The binder covers a largely β-strand face of a DUF3024 domain-containing protein from Saccharospirillum, where aromatic and aliphatic side chains lie beside a cluster of arginines.

Target: MSASVENPVTLPEFVRRQAEHSLARFLEHRRRGIELTGQLYKTALVIQQTTPHPLTRETVTLPIALLNWHEDRWRLYFRGTRGRWLRVPDSPELSRPEPLLDAVYDDQLGIFWRQ

Starting antibody Fv: VH: QVQLPESGPRLVKPSETLSLTCSVSGESIISYRNQWTWIRQHPGKGLEWIGNINATGSTEYSPSLKTRLTISIDTSKNQFYLRLNSATAADTAVYYCAREREIEENDVTLGYVMDVWGQGTTVTVSS VL: DIVMTQSPLSLPVTPGEPASISCRSSQSLPESPFGNYVDWYLQKPGQSPQLLIYLASNRASGVPDRFSGSGSGTYFTLKISRVEAEDVGVYYCMQSLQEPLTFGQGTKVEIK

Predicted starting complex, target first:
């Protein structure tokens, strides 16, 4: 998206480029990365999973994680019940997104990947 | 236009089961971006969330009603249902069904809202 | 359960003047990147509730720009910059952060 006129909150250019690079590498170096996509929106990096709908069997793409840049740090969110974006308990705030992307992929709490 | 008419008996005797139907028209109930919700409003009081159900049958219930409450869905009829056992006078209320719809911008989920409500149906629990 | 407490409970207004309704949560509501999980509904006389504001500050489709919402933490406000006669009814705040979803008691807005 172009932020040409009045874009109140967007990623700093360096951070945006860093996130794009980190996302691309993350998706390419993971076996299940083929199920995932990511996009940048405002200050967030949104991770989406493509999966068959359990009733219709149509392929759908659903958001499963969100990394938000705030006060020079990335913060990790998951989709709680009813699709709310909630902070992952005890998740660190980090200047780099890669450890948070790894946490999404590993999903030790079972709160990201959809069935 | 999505519409959510509620139907069911208007008078329920104490100890009997309160049963209501919400008929969804203008949209398929199996839409994966929606949840289907029951809310009630007691006489002279405000709104109380009862619970919801999604297209796969997964439910969430208000803790205060959970032991008496069943919400179910019939995707072939495009309907979902409220069943509240062991009715008492405290269950007298106007009952609404509502669609909880995902709000998104540029394919990014911002949140969920109850954007469409039924017209409401009054249920009285009385001898 | 998160308790939502509205003030005032009754708000007589004169058309053309501003109005303000507050809503306080019993605990701080964590903010998402897109806003706070507080929504505002209006129930006009004889009607079902209708959505006005979502995520604390976003107007729902078709809602006039005289309505605005704000707030964070435990304190949330709905403002009407110039009240019109059709704005009468009962206004409810609701937290949508966690189950059970809970509403404020309602604020009845009526013409003096």
């Amino acid at each position: 998206m172009s932020a040409s006129v009045e874009n109140p909150v967007t990623l700093p250019e360096f951070v945006r480029r860093q996130a794009e690079h980190s996302l691309a590498r993350f998706l390419e170096h993971r076996r299940r990365g083929i199920e995932l996509t990511g996009q940048l929106y405002k200050t967030a990096l949104v991770i989406q999973q493509t999966t068959p709908h359990p009733l219709t069997r149509e392929t759908v793409t659903l958001p499963i994680a969100l990394l938000n840049w705030h006060e020079d740090r990335w913060r990790l969110y998951f989709r709680g019940t009813r699709g709310r974006w909630l902070r992952v308990p005890d998740s660190p705030e980090l200047s780099r997104p890669e450890p948070l992307l790894d946490a999404v992929y590993d999903d030790q709490l079972g709160i990201f990947w959809r069935q | 236009q999505v519409q959510l008419p509620e139907s069911g008996p208007r008078l329920v005797k104490p100890s009997e089961t309160l049963s209501l139907t919400c008929s969804v028209s203008g949209e398929s109930i199996i839409s994966y971006r929606n949840q289907w919700t029951w809310i009630r409003q007691h006489p002279g009081k405000g709104l109380e969330w009862i619970g919801n159900i999604n297209a796969t049958g997964s439910t969430e219930y208000s803790p205060s009603l959970k032991t008496r409450l069943t919400i179910s869905i019939d995707t072939s009829k495009n309907q979902f249902y409220l069943r509240l056992n062991s009715a008492t006078a405290a269950d007298t209320a106007v009952y609404y069904c509502a669609r909880e719809r995902e709000i998104e911008e540029n394919d990014v989920t911002l949140g969920y809202v109850m954007d469409v409500w039924g017209q409401g149906t009054t249920v009285t629990v009385s001898s | 359960d998160i308790v939502m407490t509205q003030s005032p409970l009754s708000l007589p207004v004169t058309p053309g003047e501003p109005a303000s309704i507050s809503c306080r949560s019993s605990q701080s509501l964590p903010e998402s990147p897109f806003g706070n999980y507080v929504d505002w509904y209006l129930q006009k006389p004889g009607q079902s509730p209708q959505l006005l504001i979502y995520l604390a500050s976003n107007r729902a489709s078709g809602v006039p720009d005289r309505f605005s919402g704000s707030g964070s933490g435990t304190y949330f406000t709905l403002k009407i910059s110039r009240v019109e006669a059709e704005d009468v009814g009962v206004y409810y705040c609701m937290q949508s952060l966690q189950e059970p979803l809970t509403f404020g008691q309602g604020t009845k807005v009526e013409i003096k």

Binder residues are labelled HC (heavy chain) or LC (light chain), numbered sequentially along each; unlabelled residues belong to the target. All structures and binding effects are computed, not measured. Each step makes replacements in the parent, the best design so far.

Q: HC N52 grazes R82, and LC P33 rests on L66, N68 and Y77. What do N to T at HC position 52 and P to N at LC position 33 do to the interaction?

A: They are predicted to loosen it. HC T52 hydrogen-bonds to R82, but LC N33 trades the proline's patch for T43, probably the greater cost.

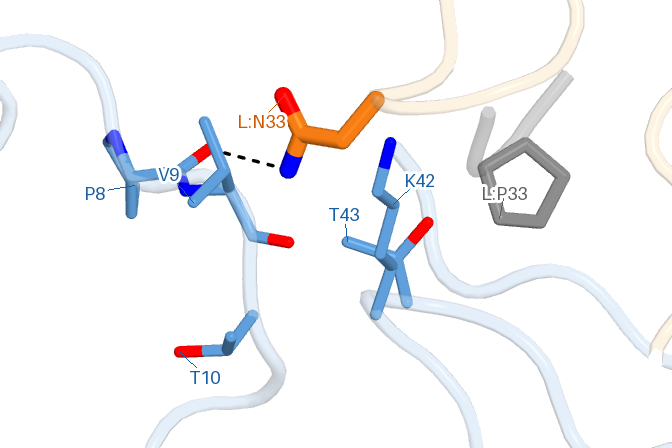
LC P to N at position 33 near K42 and T43, with the old binder overlaid on the new pose (old side chain gray, new orange, target blue). Dashes in these pictures mark polar contacts in a single prediction; some don't hold up in repeat predictions, and the text doesn't count them.

Q: HC R33 brushes T61, and LC F34 lies against Y41, L66 and W85. Is binding preserved with R to Y at HC position 33 and F to M at LC position 34?

A: Yes, essentially preserved in the prediction, so the parent stays. HC Y33 meets H53, V60 and L62, while LC M34, still hydrophobic, loses only L66. Gain and loss may cancel.

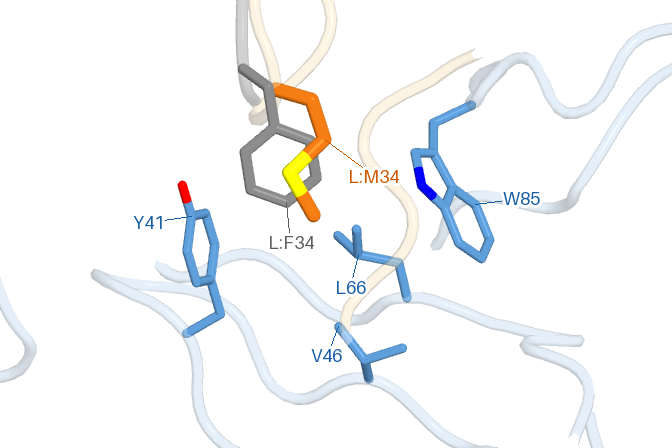
LC F to M at position 34, with Y41, L66 and W85.

Q: HC E100 salt-bridges R82; HC Y112 hydrogen-bonds to R79 and touches R82 and G83. Do E to D at HC position 100 and Y to L at HC position 112 make a stronger partner?

A: Yes, a stronger predicted partner, and the new parent. HC D100 keeps the bridge, and HC L112 retains only R82. Smaller side chains may fit better around that arginine, though the contacts show no gain.

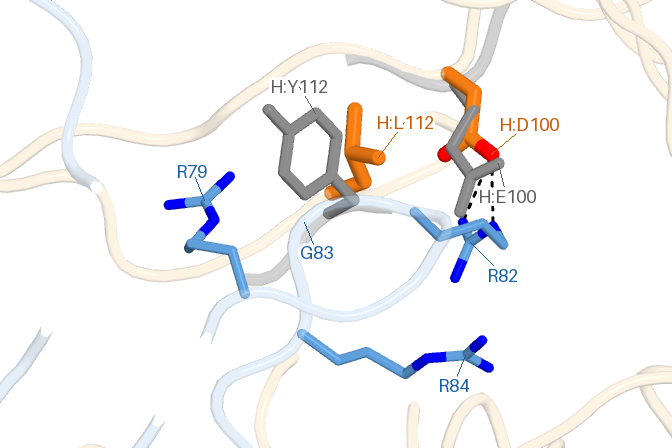
HC E to D at position 100 and Y to L at position 112, with R79 and R82.

Q: LC S32 skims Y77 and W85, and LC P33 sits on L66, N68 and Y77. Are S to N at LC position 32 and P to L at LC position 33 an upgrade?

A: No, a large predicted downgrade. LC N32 only grazes W85, and LC L33 shifts to Y41, K42 and A44, keeping N68. Hydrophobicity alone apparently cannot replace proline's rigid ring.

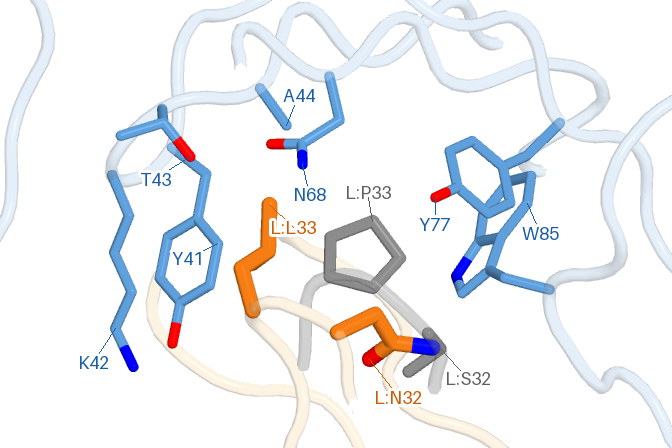
LC S to N at position 32 and P to L at position 33, with Y41, N68 and W85.

Q: HC V108 contacts Q39, Y41 and V46; HC T109 touches R79 and makes a backbone hydrogen bond to W85. Do V to F at HC position 108 and T to V at HC position 109 make the binder stickier?

A: No, less sticky in the model. HC F108 adds L40 and HC V109 adds P63, but HC D107 loses its backbone bond to Q48. The bulky ring may displace the loop.

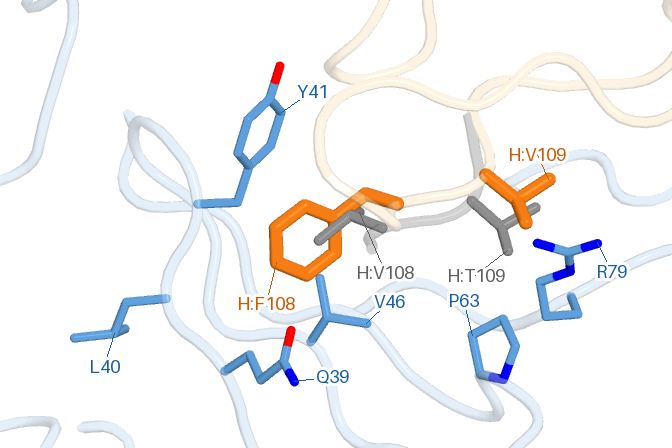
HC V to F at position 108 and T to V at position 109, with Y41, V46 and P63.

Q: HC T109 meets R79 and W85, and HC L112 leans on R82. What happens with T to S at HC position 109 and L to V at HC position 112?

A: Predicted binding improves, and both carry forward. HC S109 keeps W85, touches P63 and hydrogen-bonds to R79; HC V112 adds a backbone bond to R82. Trimming these side chains may let the loop settle against the arginines.

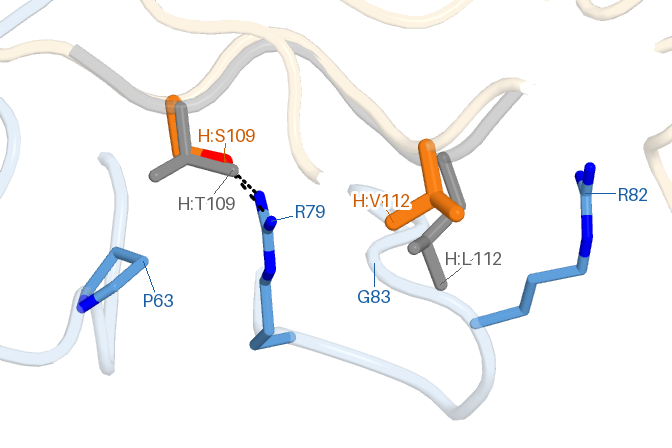
HC T to S at position 109 and L to V at position 112, with R79 and R82.

Q: LC S32 lightly touches W85, and the LC L97 backbone bonds to R84. What do S to W at LC position 32 and L to N at LC position 97 do to the interaction?

A: They loosen it greatly in the prediction. LC N97 keeps its bond. LC W32 reaches L66 and W85, perhaps crowding out LC F34, which loses W85.

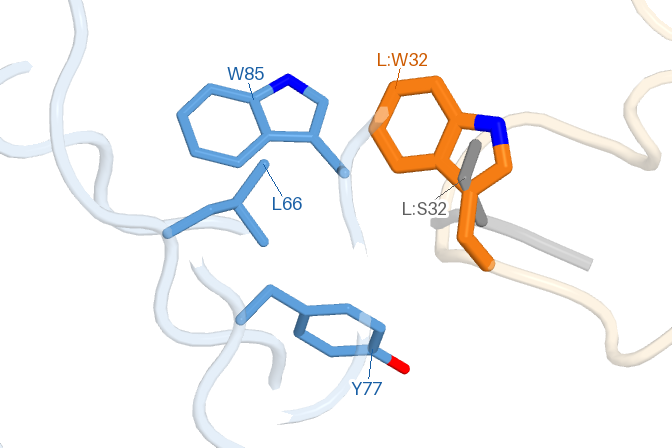
LC S to W at position 32, with L66, Y77 and W85.

Q: HC N106 rests on Y41; LC Y37 lies along R84 and hydrogen-bonds to the W85 backbone. Is binding preserved with N to G at HC position 106 and Y to N at LC position 37?

A: No, predicted binding is reduced. HC G106 makes no lasting contact, and LC N37 bonds to R84 instead, presumably too short to reach W85.

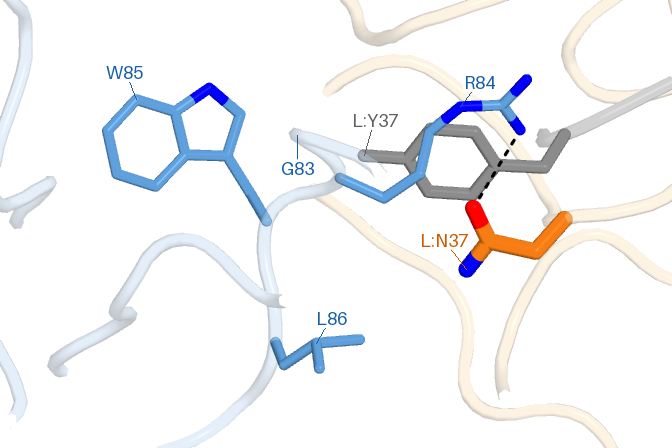
LC Y to N at position 37, with R84 and W85.

Q: LC P33 covers L66, N68 and Y77, and LC Q98 brushes R84. Do P to N at LC position 33 and Q to Y at LC position 98 make a stronger partner?

A: No, a much weaker predicted one. LC Y98 still only brushes R84. LC N33 again leaves the patch, hydrogen-bonding to T43, which seems poor compensation.

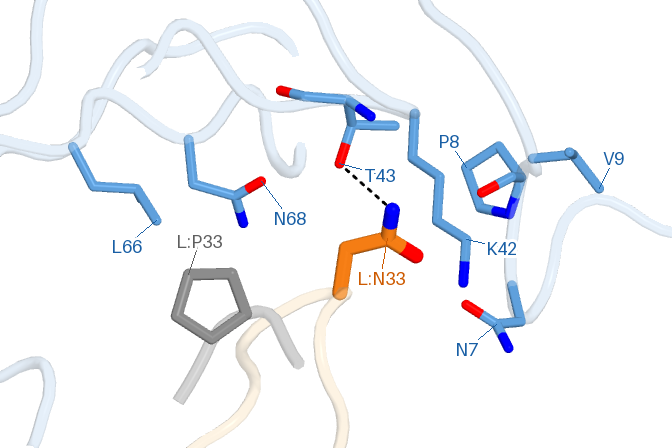
LC P to N at position 33, with T43, L66 and N68.

Q: HC Y32 lies against H53, V60 and L62, and LC E31 grazes Y77. Are Y to D at HC position 32 and E to L at LC position 31 an upgrade?

A: No, a predicted downgrade. LC L31 finds H70, but HC D32 disengages, and nearby HC I30 loses L55 and T56. A short carboxylate probably suits this largely nonpolar patch poorly.

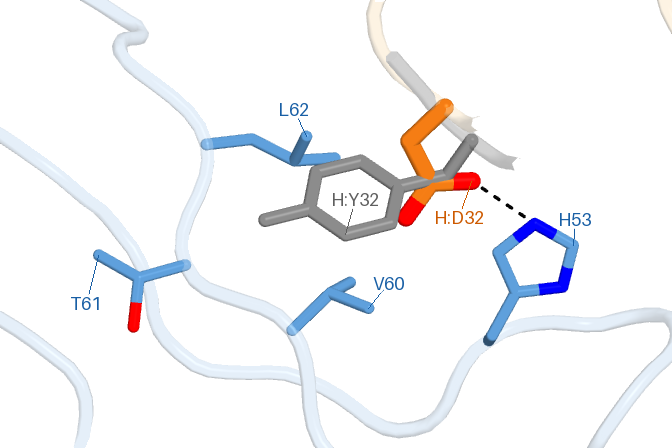
HC Y to D at position 32, with H53, V60 and L62.

Q: The HC D107 backbone bonds to Q48, and HC G111 skims G83. Do D to G at HC position 107 and G to T at HC position 111 make the binder stickier?

A: Yes, stickier in the model, and this becomes the parent. Both contacts persist, and HC S109 gains a backbone bond to R79. Either replacement may favor a better-fitting loop shape.

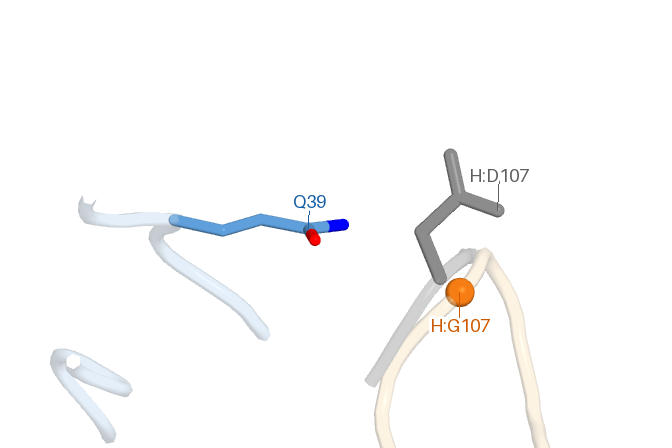
HC D to G at position 107, near Q39.

Q: LC F34 meets Y41, L66 and W85; LC Y37 touches R84 and bonds to the W85 backbone. What happens with F to D at LC position 34 and Y to W at LC position 37?

A: Predicted binding gets much weaker. LC D34 salt-bridges K42 but abandons L66 and W85; LC W37 touches R84 and W85 without the hydrogen bond. The new charge pair seemingly cannot repay those losses.

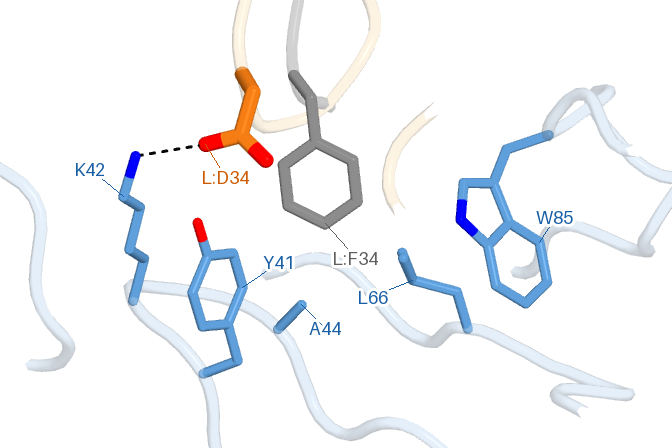
LC F to D at position 34, with K42, L66 and W85.

Q: HC G107 bonds to Q48, and HC S109 to R79 and W85. What do G to S at HC position 107 and S to R at HC position 109 do to the interaction?

A: They are expected to loosen it. HC S107 switches to Q39. HC R109 keeps W85 and reaches T61 and P63 but loses R79, plausibly through bulk and like-charge repulsion.

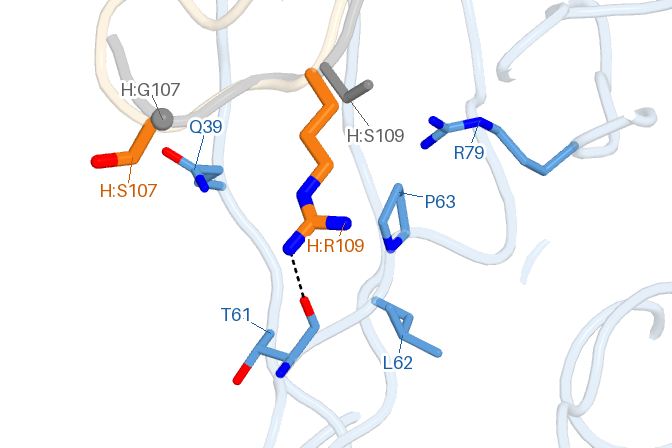
HC G to S at position 107 and S to R at position 109, with Q39, T61 and R79.

Q: HC D100 salt-bridges R82, and the LC S96 backbone bonds to R84. Is binding preserved with D to E at HC position 100 and S to A at LC position 96?

A: No, it is reduced in the model. HC E100 keeps the bridge, while LC A96 merely grazes R82 and R84. The lost bond or the longer acid could be responsible.

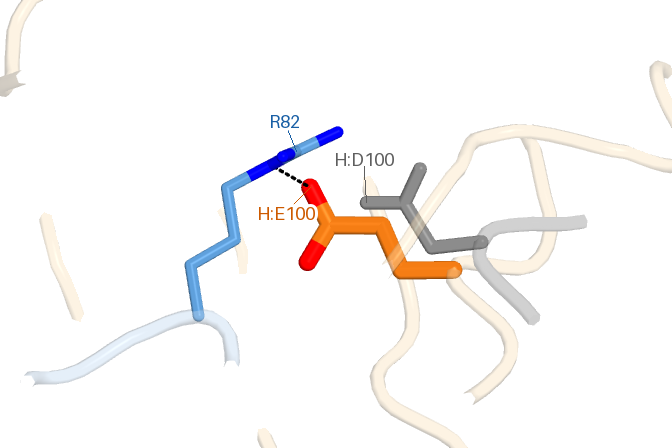
HC D to E at position 100, with R82.

Q: LC P33 rests on L66, N68 and Y77, and LC Y37 engages R84 and W85. Do P to S at LC position 33 and Y to H at LC position 37 make a stronger partner?

A: No, a far weaker predicted one. LC S33 keeps L66 and bonds to N68 but loses Y77; LC H37 keeps only R84. Backbone bonds to R79, R82 and R84 also vanish, suggesting a wider shift.

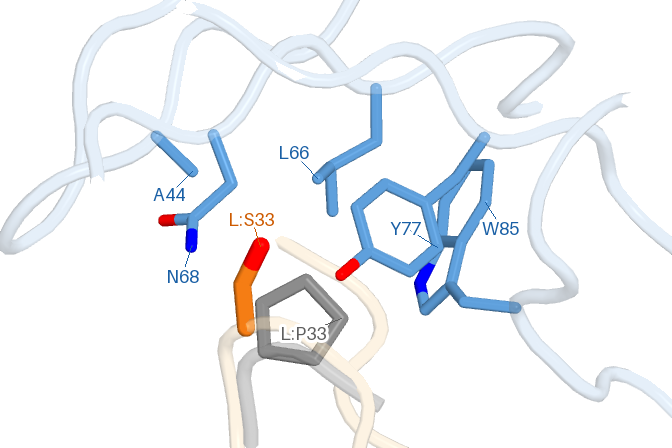
LC P to S at position 33, with L66, N68 and Y77.

Q: HC E105 touches and hydrogen-bonds to Y41; HC L110 skims Y41, R79, G83 and W85. Are E to Q at HC position 105 and L to R at HC position 110 an upgrade?

A: No, a large predicted downgrade. The pose changes, HC Q105 disengages and HC R110 only brushes R79. Added positive charge probably suits this arginine-rich surface badly.

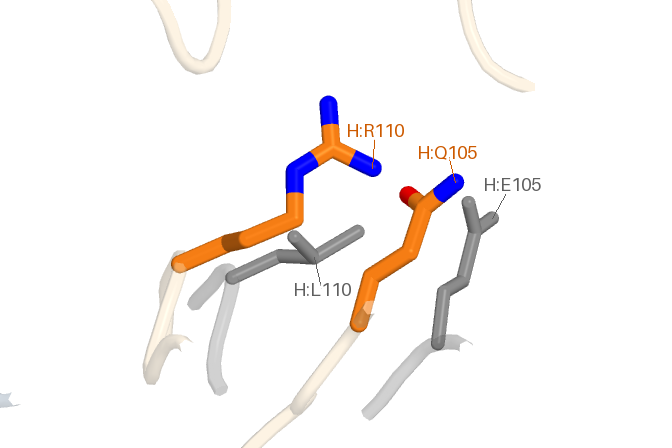
HC E to Q at position 105 and L to R at position 110, with the old binder overlaid on the new pose and no target residue close enough to draw.

Q: HC A55 grazes L55, and HC V113 grazes R82. Do A to Y at HC position 55 and V to T at HC position 113 make the binder stickier?

A: No, much less sticky in the prediction. HC Y55 reaches H53 and P54, and HC T113 loses contact. HC E60 takes over the R82 bridge from HC D100, and HC E105 loses its Y41 bond, so the binder may have shifted.

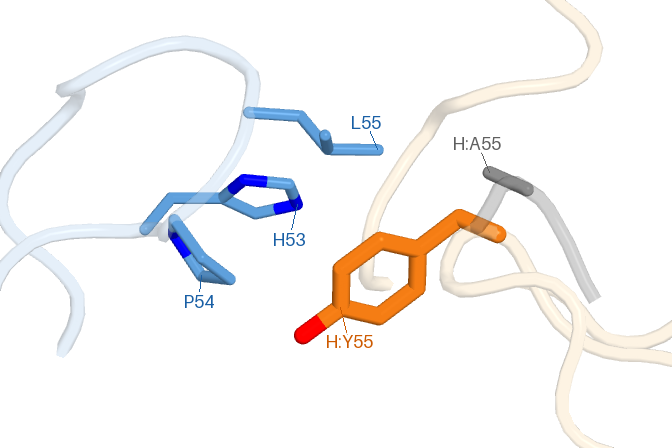
HC A to Y at position 55, with H53, P54 and L55.

The best design carries HC D100, G107, S109, T111 and V112, all in CDR-H3. It is predicted to bind far better than the start, with a confidently modelled interface.

Final Fv: VH: QVQLPESGPRLVKPSETLSLTCSVSGESIISYRNQWTWIRQHPGKGLEWIGNINATGSTEYSPSLKTRLTISIDTSKNQFYLRLNSATAADTAVYYCARDREIEENGVSLTVVMDVWGQGTTVTVSS VL: DIVMTQSPLSLPVTPGEPASISCRSSQSLPESPFGNYVDWYLQKPGQSPQLLIYLASNRASGVPDRFSGSGSGTYFTLKISRVEAEDVGVYYCMQSLQEPLTFGQGTKVEIK

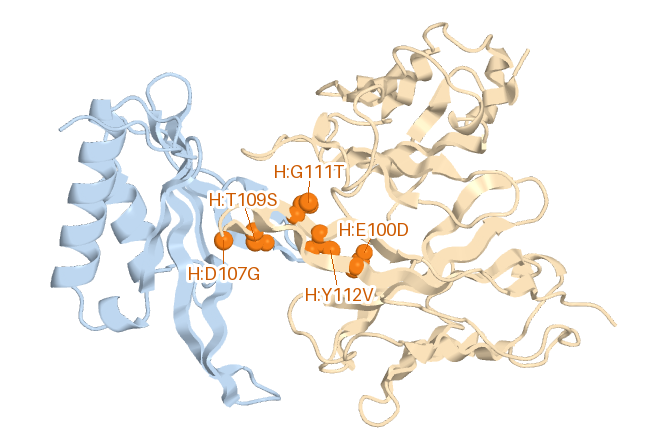
The final complex, with the target pale blue, the binder pale orange and changed side chains as orange spheres.

Replacements came in pairs, so individual credit remains uncertain. The predictions favor acids facing the arginines: HC D100 at R82, HC E102 at R79 and LC E99 at R84. They favor compact HC G107, V108, S109 and V112, with backbone bonds to Q48, R79, R82 and W85, alongside HC E105 and N106 on Y41 and the LC S96 backbone on R84.

Around these, they favor aromatic HC Y32 on H53, V60 and L62, rigid LC P33 on L66, N68 and Y77, a hydrophobic side chain at LC position 34, and LC Y37 reaching the W85 backbone. They disfavor extra arginines in CDR-H3, acids on the nonpolar patches, and bulk that gains contacts by displacing existing ones.